The target was an RES domain-containing protein from a Gammaproteobacteria bacterium.

Target sequence: MRVSRLAAAPFARSRKEAFSGQGGLQASARWHTAGRAVVYAAQSLSLAALEILVHLKQTNDLQPFRFFVAEIPEKFILMPPSYPARWQTEYRISRAFGDAWLKASERPVLRVPSLITPGEWNFLLNPLQRDFSLKWVIAGPSTYTFDHRLLEQS

Starting minibinder sequence: MSLKERAERALEELKRLAEKLRADPEDLEVFVKLFMRYPEAKEIGKRAEEEGDEEVLRILKEIFQIMYEAHGGESEELKRYADYYSRR

Predicted complex (target, then binder):
């Protein structure tokens, strides 16, 4: 299964850096609480870009971005048959779910639904899980620049 | 360990987790542990179909019913599995 990782260039100078999970140590996101190494990727580059774009409206000083493509064997991807009630509206719930998955450390990748694009998928990668492999990364670092028209909202 | 022993262990663990979740429905660690058994249940089912192991297929009926009910009866995917093994 191919996934796309999109990250700000200063944090994505190499495959090792982009997939280190260091961002998860410093900040919480939808599916984890800060203090956890975790990498977010999307089913496509366009979804990865949308996931970032919704937060870029608050800043005009954009760094260049870099993207990577990983090919992950499906046996390493946990695809839960359901997700906890209210995960869309309550960060405590979605974060507790992701935190529990990271703690269990049974699979290196978790498939989760995208909130902003219903029916599409994001992926959490645990770089500390024993089956995690940088050899999955088949492309990148590649330069990605948001079209300036996407950022001219106000 | 035999396929039957794998299926029986899986069923026993799911019963324990489902009981804990009923006692505390907001325990997301138990919720995650319960659904982390889903890939193993599918693998056991695939093997039982390939081998024609009717006893294990009956155990899978109970496994998927427990998972479906633990989700509150709202997962269409779990419903399809529960219905599938109920016809076996």
């Amino acid at each position: 299964m191919r996934v796309s990782r999109l990250a700000a260039a200063p944090f994505a100078r190499s495959r090792k850096e982009a997939f280190s999970g260091q961002g998860g140590l410093q900040a919480s996101a939808r599916w984890h609480t800060a203090g956890r190494a975790v990498v977010y990727a999307a089913q496509s580059l366009s979804l990865a870009a949308l996931e970032i774009l919704v937060h870029l409206k608050q800043t005009n000083d954009l760094q260049p971005f870099r993207f990577f493509v990983a090919e992950i064997p499906e046996k390493f991807i946990l695809m839960p048959p359901s997700y906890p009630a209210r995960w869309q509206t309550e960060y405590r719930i979605s974060r507790a779910f992701g935190d529990a998955w990271l703690k269990a450390s049974e699979r290196p990748v978790l498939r989760v639904p995208s909130l902003i694009t219903p029916g599409e998928w994001n992926f959490l990668l645990n770089p500390l899980q024993r089956d995690f492999s940088l050899k999955w990364v088949i492309a990148g670092p590649s330069t990605y620049t948001f079209d300036h028209r996407l950022l001219e909202q106000s | 360990m035999s396929l039957k022993e794998r299926a029986e262990r899986a069923l026993e663990e799911l019963k324990r987790l489902a009981e804990k979740l009923r006692a505390d429905p907001e325990d997301l660690e138990v919720f995650v542990k319960l659904f982390m058994r889903y890939p193993e249940a599918k693998e056991i089912g695939k093997r039982a179909e390939e081998e024609g192991d009717e006893e294990v297929l009956r155990i899978l009926k109970e496994i998927f019913q427990i998972m479906y009910e633990a989700h509150g009866g709202e997962s269409e995917e779990l419903k399809r599995y529960a219905d599938y093994y109920s016809r076996r």

All structures and binding effects described here were predicted by computation, not measured in experiments.

The first mutant, M36R in helix 2 of the binder, was predicted to impair binding relative to the starting design, which remained the template. The methionine had rested against target L78, W101, A104 and E106, a largely nonpolar patch. With arginine, the binder could not be placed reliably on the target, so its new contacts were unknown. A long, positively charged side chain may have been hard to accommodate there, even with an acidic residue nearby.

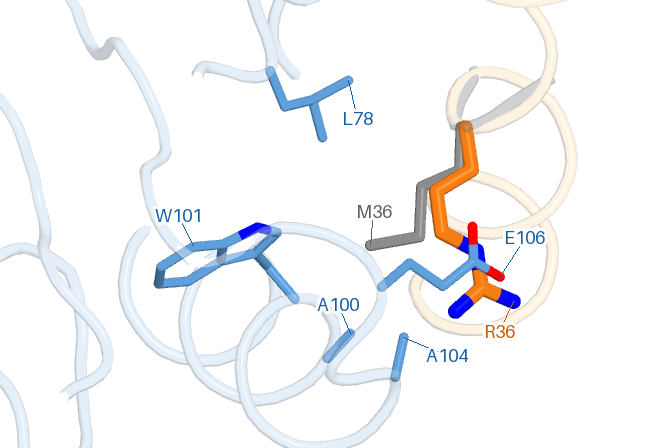
M36R is shown laid onto the earlier design's pose, with the old side chain in gray, the new one in orange and target L78, A100, W101, A104 and E106 in blue. Throughout, dashed lines are the polar contacts of just the one model drawn; some don't hold up in repeat predictions, and the text doesn't count them.

In binder helix 4, E77R was predicted to impair binding and was not kept. The glutamate had touched target P81 without forming a salt bridge to the target. The mutant gave no dependable bound arrangement, and that modest contact did not explain why reversing the charge mattered.

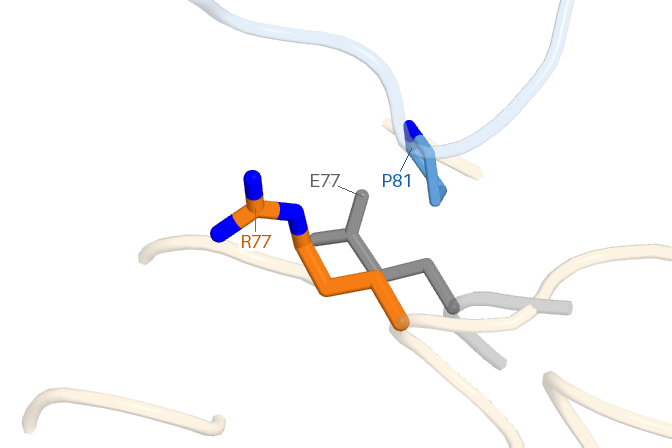
The binder change E77R is shown beside target P81.

The next mutant combined V32I in binder helix 2 with H71L in helix 3, and the pair was predicted to impair binding. In the template, V32 lay against target F97 and A100, while H71 touched target S82 and hydrogen-bonded to it. The mutant's position on the target was uncertain. Isoleucine may have crowded a site suited to valine, and a leucine side chain could not supply the hydrogen bond, but neither change was tested alone. Both were dropped.

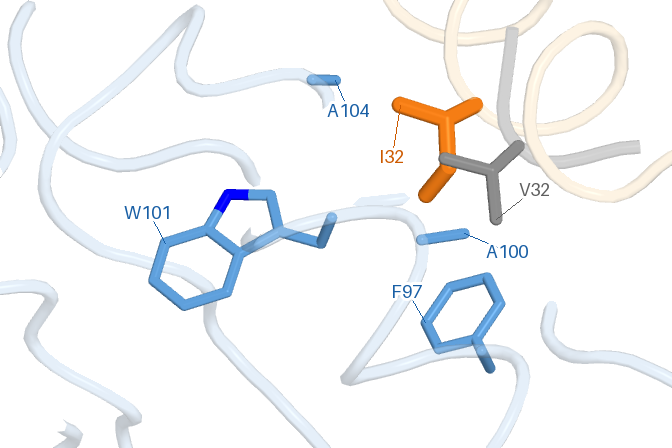
Binder V32I appears with target F97, A100, W101 and A104.

Y38V, in binder helix 2, was predicted to impair binding, so the template kept its tyrosine. Y38 had packed against target P81, whereas the valine mutant had no well-defined placement. Aromatic rings often pair well with proline, and a short, branched side chain plausibly offered less surface for that purpose. Valine's weaker preference for helices could also have contributed.

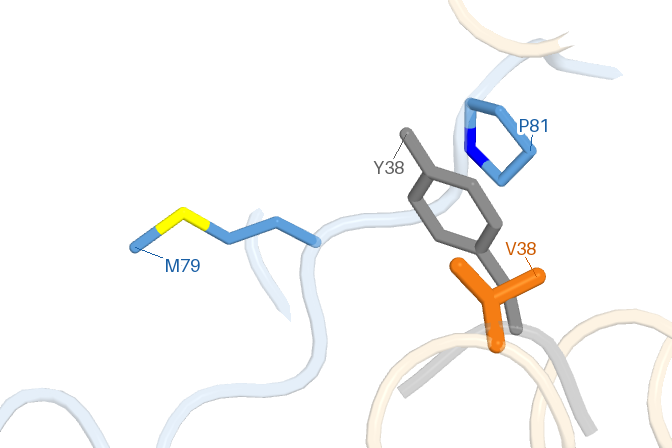
Target M79 and P81 are drawn around the binder change Y38V.

At the neighboring binder position, R37N was predicted to impair binding and was set aside. The arginine had formed a salt bridge with target E106, which a short, neutral asparagine could not reproduce. Losing that bridge was one possible cause, although the modelled complex was too uncertain to show what had happened.

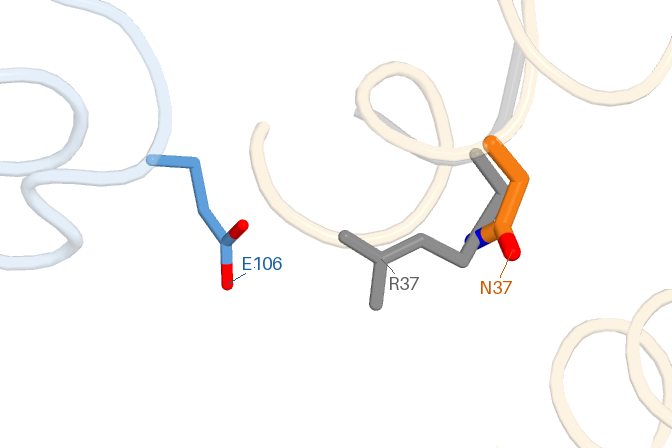
The binder change R37N is shown with target E106.

R37P, at the same site, was predicted to leave binding about the same, and the template stayed as it was. Proline gave up the salt bridge to target E106 and made no consistent contact in its place. The bridge therefore appeared dispensable in this template, and its loss alone could not account for the asparagine result. The contacts did not reveal why proline, usually awkward in a helix, was tolerated.

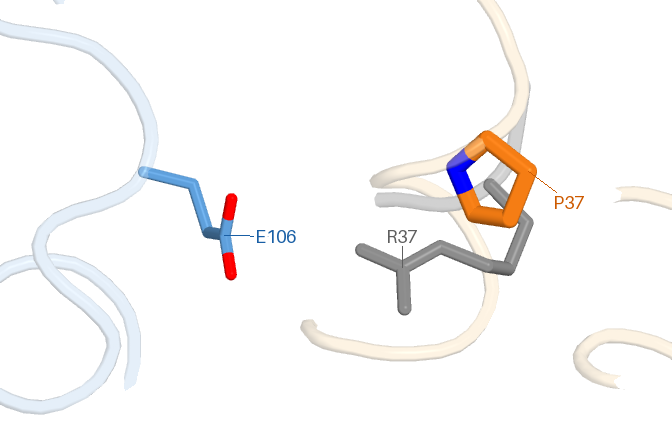
Binder R37P is drawn alongside target E106.

Back in binder helix 4, the prediction for E77F was that it would impair binding. The glutamate had lain against target P81, and although an aromatic ring could in principle do the same, the mutant had no reliable docked position. Since both arginine and phenylalanine fared worse, this site may have favored an acidic side chain or disfavored bulky ones. E77 was retained.

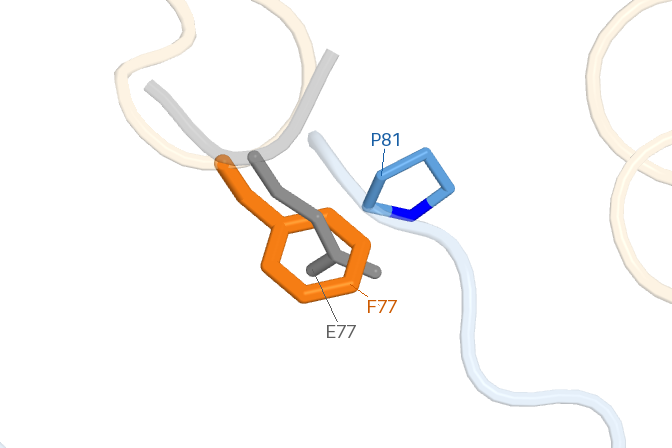
The close-up shows binder E77F and target P81.

M36Q, in binder helix 2, was predicted to improve binding, and this mutant became the template. Glutamine kept the methionine's contacts with target L78 and E106 but gave up those with W101 and A104. Covering more of the nonpolar patch was thus not necessarily an advantage. A neutral amide of roughly methionine's length may have suited the edge beside target E106, offering polarity without arginine's extra reach and charge, though no hydrogen bond was seen at this stage.

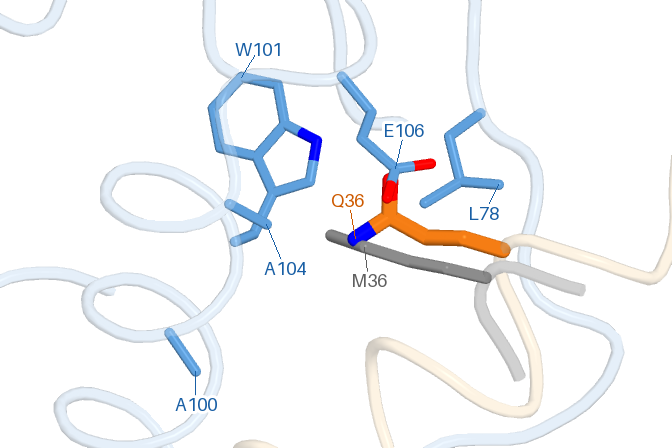
Binder M36Q is shown among target L78, A100, W101, A104 and E106.

Together, K4R in binder helix 1 and L28V in helix 2 were predicted to impair binding, and neither was carried forward. Position 4 had no persistent contact with the target as either lysine or arginine. L28 had reached target P84, I93, A96 and F97, whereas valine reached only A96 and F97. Binder E77 also lost contact with target P81. Shortening the side chain at this hydrophobic site was the likelier cause, but an effect of K4R could not be excluded.

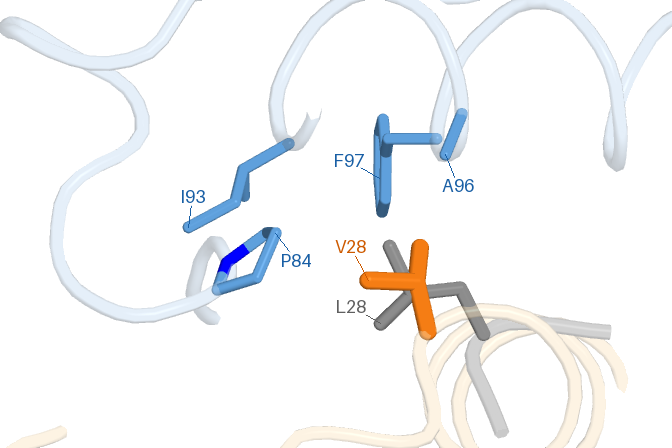
Target P84, I93, A96 and F97 are shown with the binder change L28V.

A mutant carrying M67W and H71T, both in binder helix 3, was predicted to improve binding greatly and became the template. Neither methionine nor tryptophan at position 67 touched the target consistently in this comparison. Threonine stayed against target S82 but lacked the histidine's hydrogen bond.

Elsewhere, binder E26 gained a salt bridge to target R92, and binder F31 and F35 both came against target S82. The bridge from binder R37 to target E106 disappeared, as did the packing of binder P39 against target R107. These scattered differences suggested that the binder had settled a little differently on the target. The gain belonged to the pair, since neither change was isolated.

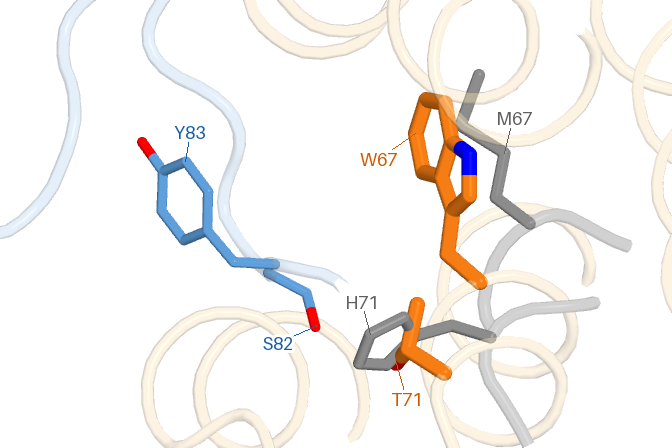
Binder H71T and M67W are drawn with target S82 and Y83.

P39I, in binder helix 2, was predicted to impair binding. The proline had only grazed target R107 in this template, and isoleucine made similarly marginal contact with target I77 and R107. Such faint contacts did little to explain the outcome. Proline's constrained backbone may have helped to set the local shape of the binder, and it stayed in the template.

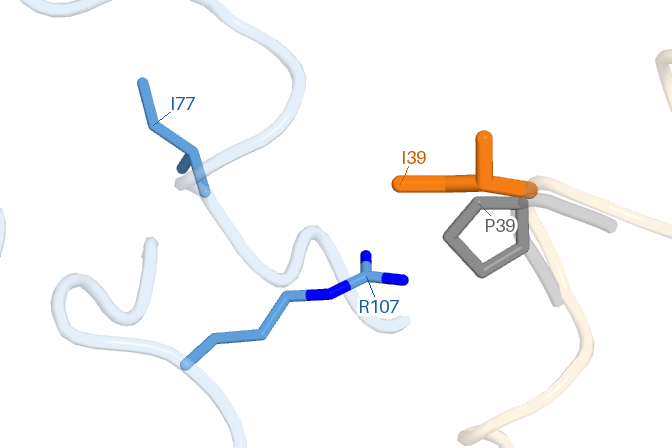
The binder change P39I appears beside target I77 and R107.

Also in binder helix 2, F35E was predicted to improve binding by a large margin, giving a new template. Phenylalanine had simply rested against target P81 and S82. Glutamate preserved those contacts, extended them to P80, and hydrogen-bonded to both the backbone and the side chain of S82. A carboxylate can accept hydrogen bonds from a backbone amide and a serine hydroxyl, so it probably satisfied polar groups on this target loop that the phenyl ring could only cover.

The neighboring contacts shifted too. Target E106 gained a hydrogen bond from binder Q36 and recovered its salt bridge with binder R37, while binder P39 returned to target R107. Binder T71 no longer touched target S82.

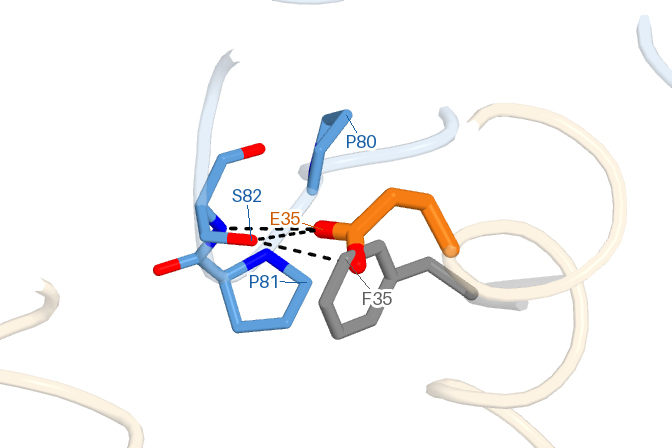
Binder F35E is shown with target P80, P81 and S82.

When F31L and Q36F were combined in binder helix 2, they were predicted to impair binding severely. F31 had contacted target S82, Y83, P84 and F97, and the smaller leucine held only P84 and F97. At position 36, phenylalanine spread across target L78, W101, A104 and E106, much as the original methionine had, but could not make glutamine's hydrogen bond to E106. Binder E35 also lost its packing against target S82 and its hydrogen bond to that residue's backbone. The added nonpolar contact apparently failed to offset these losses, although the blame could not be divided between the changes. Both were discarded.

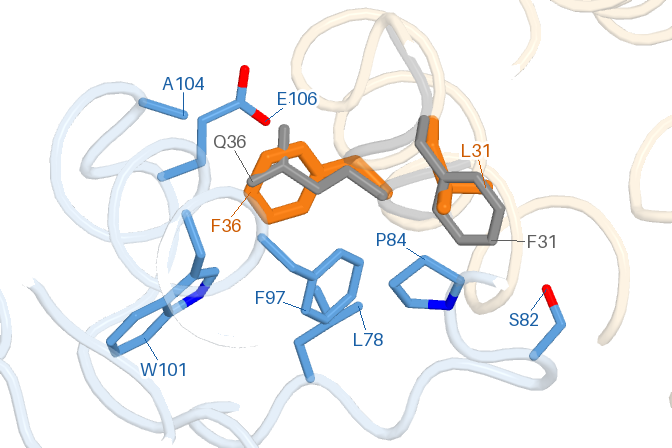
Binder Q36F and F31L are drawn among target L78, S82, P84, F97, W101, A104 and E106.

Y38D, in the same binder helix, was predicted to impair binding sharply and was not adopted. Aspartate still touched target P81, as tyrosine had. However, target E106 lost both its hydrogen bond with binder Q36 and its salt bridge with binder R37. Binder L28 parted from target F97, while Q36 picked up contact with target L78. Taken with Y38V, this suggested that the large aromatic side chain helped to seat helix 2 in a way that neither smaller residue could.

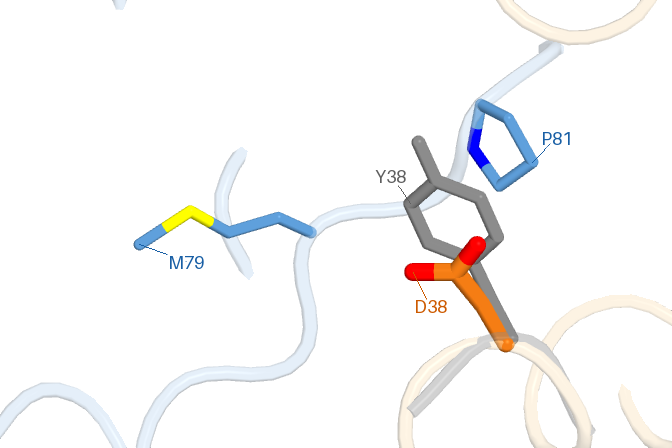
The close-up shows binder Y38D with target M79 and P81.

The change L78M, in helix 4 of the binder, was predicted to impair binding substantially, so the leucine stayed. Both side chains contacted target P81, but in the mutant, binder E35 no longer packed against target S82, and binder W67 lost a contact with target P81 that it had acquired by then. Branched leucine may have supported the packing around this loop better than the more flexible methionine.

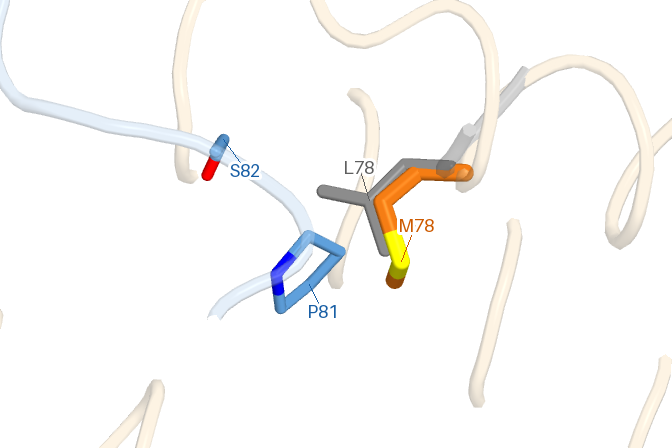
Binder L78M is shown next to target P81 and S82.

The best design overall was the template established by F35E, which also carried M36Q, M67W and H71T. Together, these changes were predicted to improve binding greatly over the starting design, and the interface was modelled with confidence.

Final minibinder sequence: MSLKERAERALEELKRLAEKLRADPEDLEVFVKLEQRYPEAKEIGKRAEEEGDEEVLRILKEIFQIWYEATGGESEELKRYADYYSRR

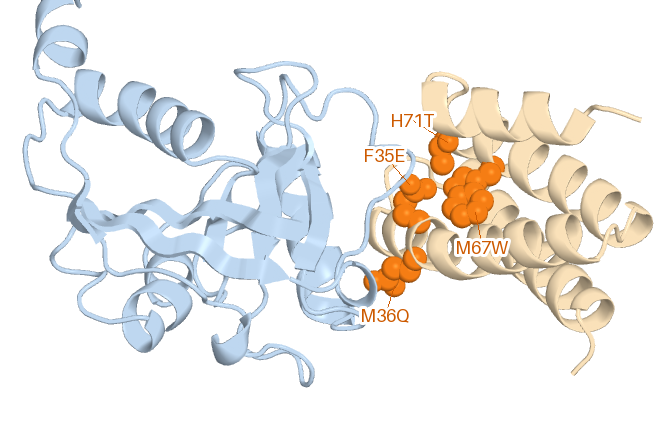
The whole final complex is shown with the target in pale blue, the binder in pale orange and the side chains that differ from the start as orange spheres.

Against this target, the predictions favored an interface carried mainly by binder helix 2, with both hydrophobic and polar parts. Binder L28, F31 and V32 gathered around target F97 and between them covered its neighbors Y83, P84, I93, A96, A100 and W101. The preferred set was a full-length leucine at 28, an aromatic ring at 31 and a compact valine at 32, although each was altered only alongside another change. The polar part called for glutamate at binder position 35 to hydrogen-bond with target S82, and a neutral amide at 36 beside target E106. Each of those preferences was supported by a single change. Salt bridges joined binder E26 to target R86 and R92, binder E29 to target K103, and binder R37 to target E106, though none was shown to be essential.

The predictions also favored keeping target P81 surrounded by the binder's aromatic Y38, acidic E77 and branched L78, with binder S75 hydrogen-bonded to its backbone. On the binder, W67 and T71 were favored as a pair, and proline was preferred to isoleucine at 39. The choices to avoid were arginine at 36, asparagine at 37, small side chains at 38, arginine or phenylalanine at 77, and methionine at 78. At binder positions 35 and 36, predicted binding was better served by well-placed hydrogen-bonding side chains than by hydrophobic bulk.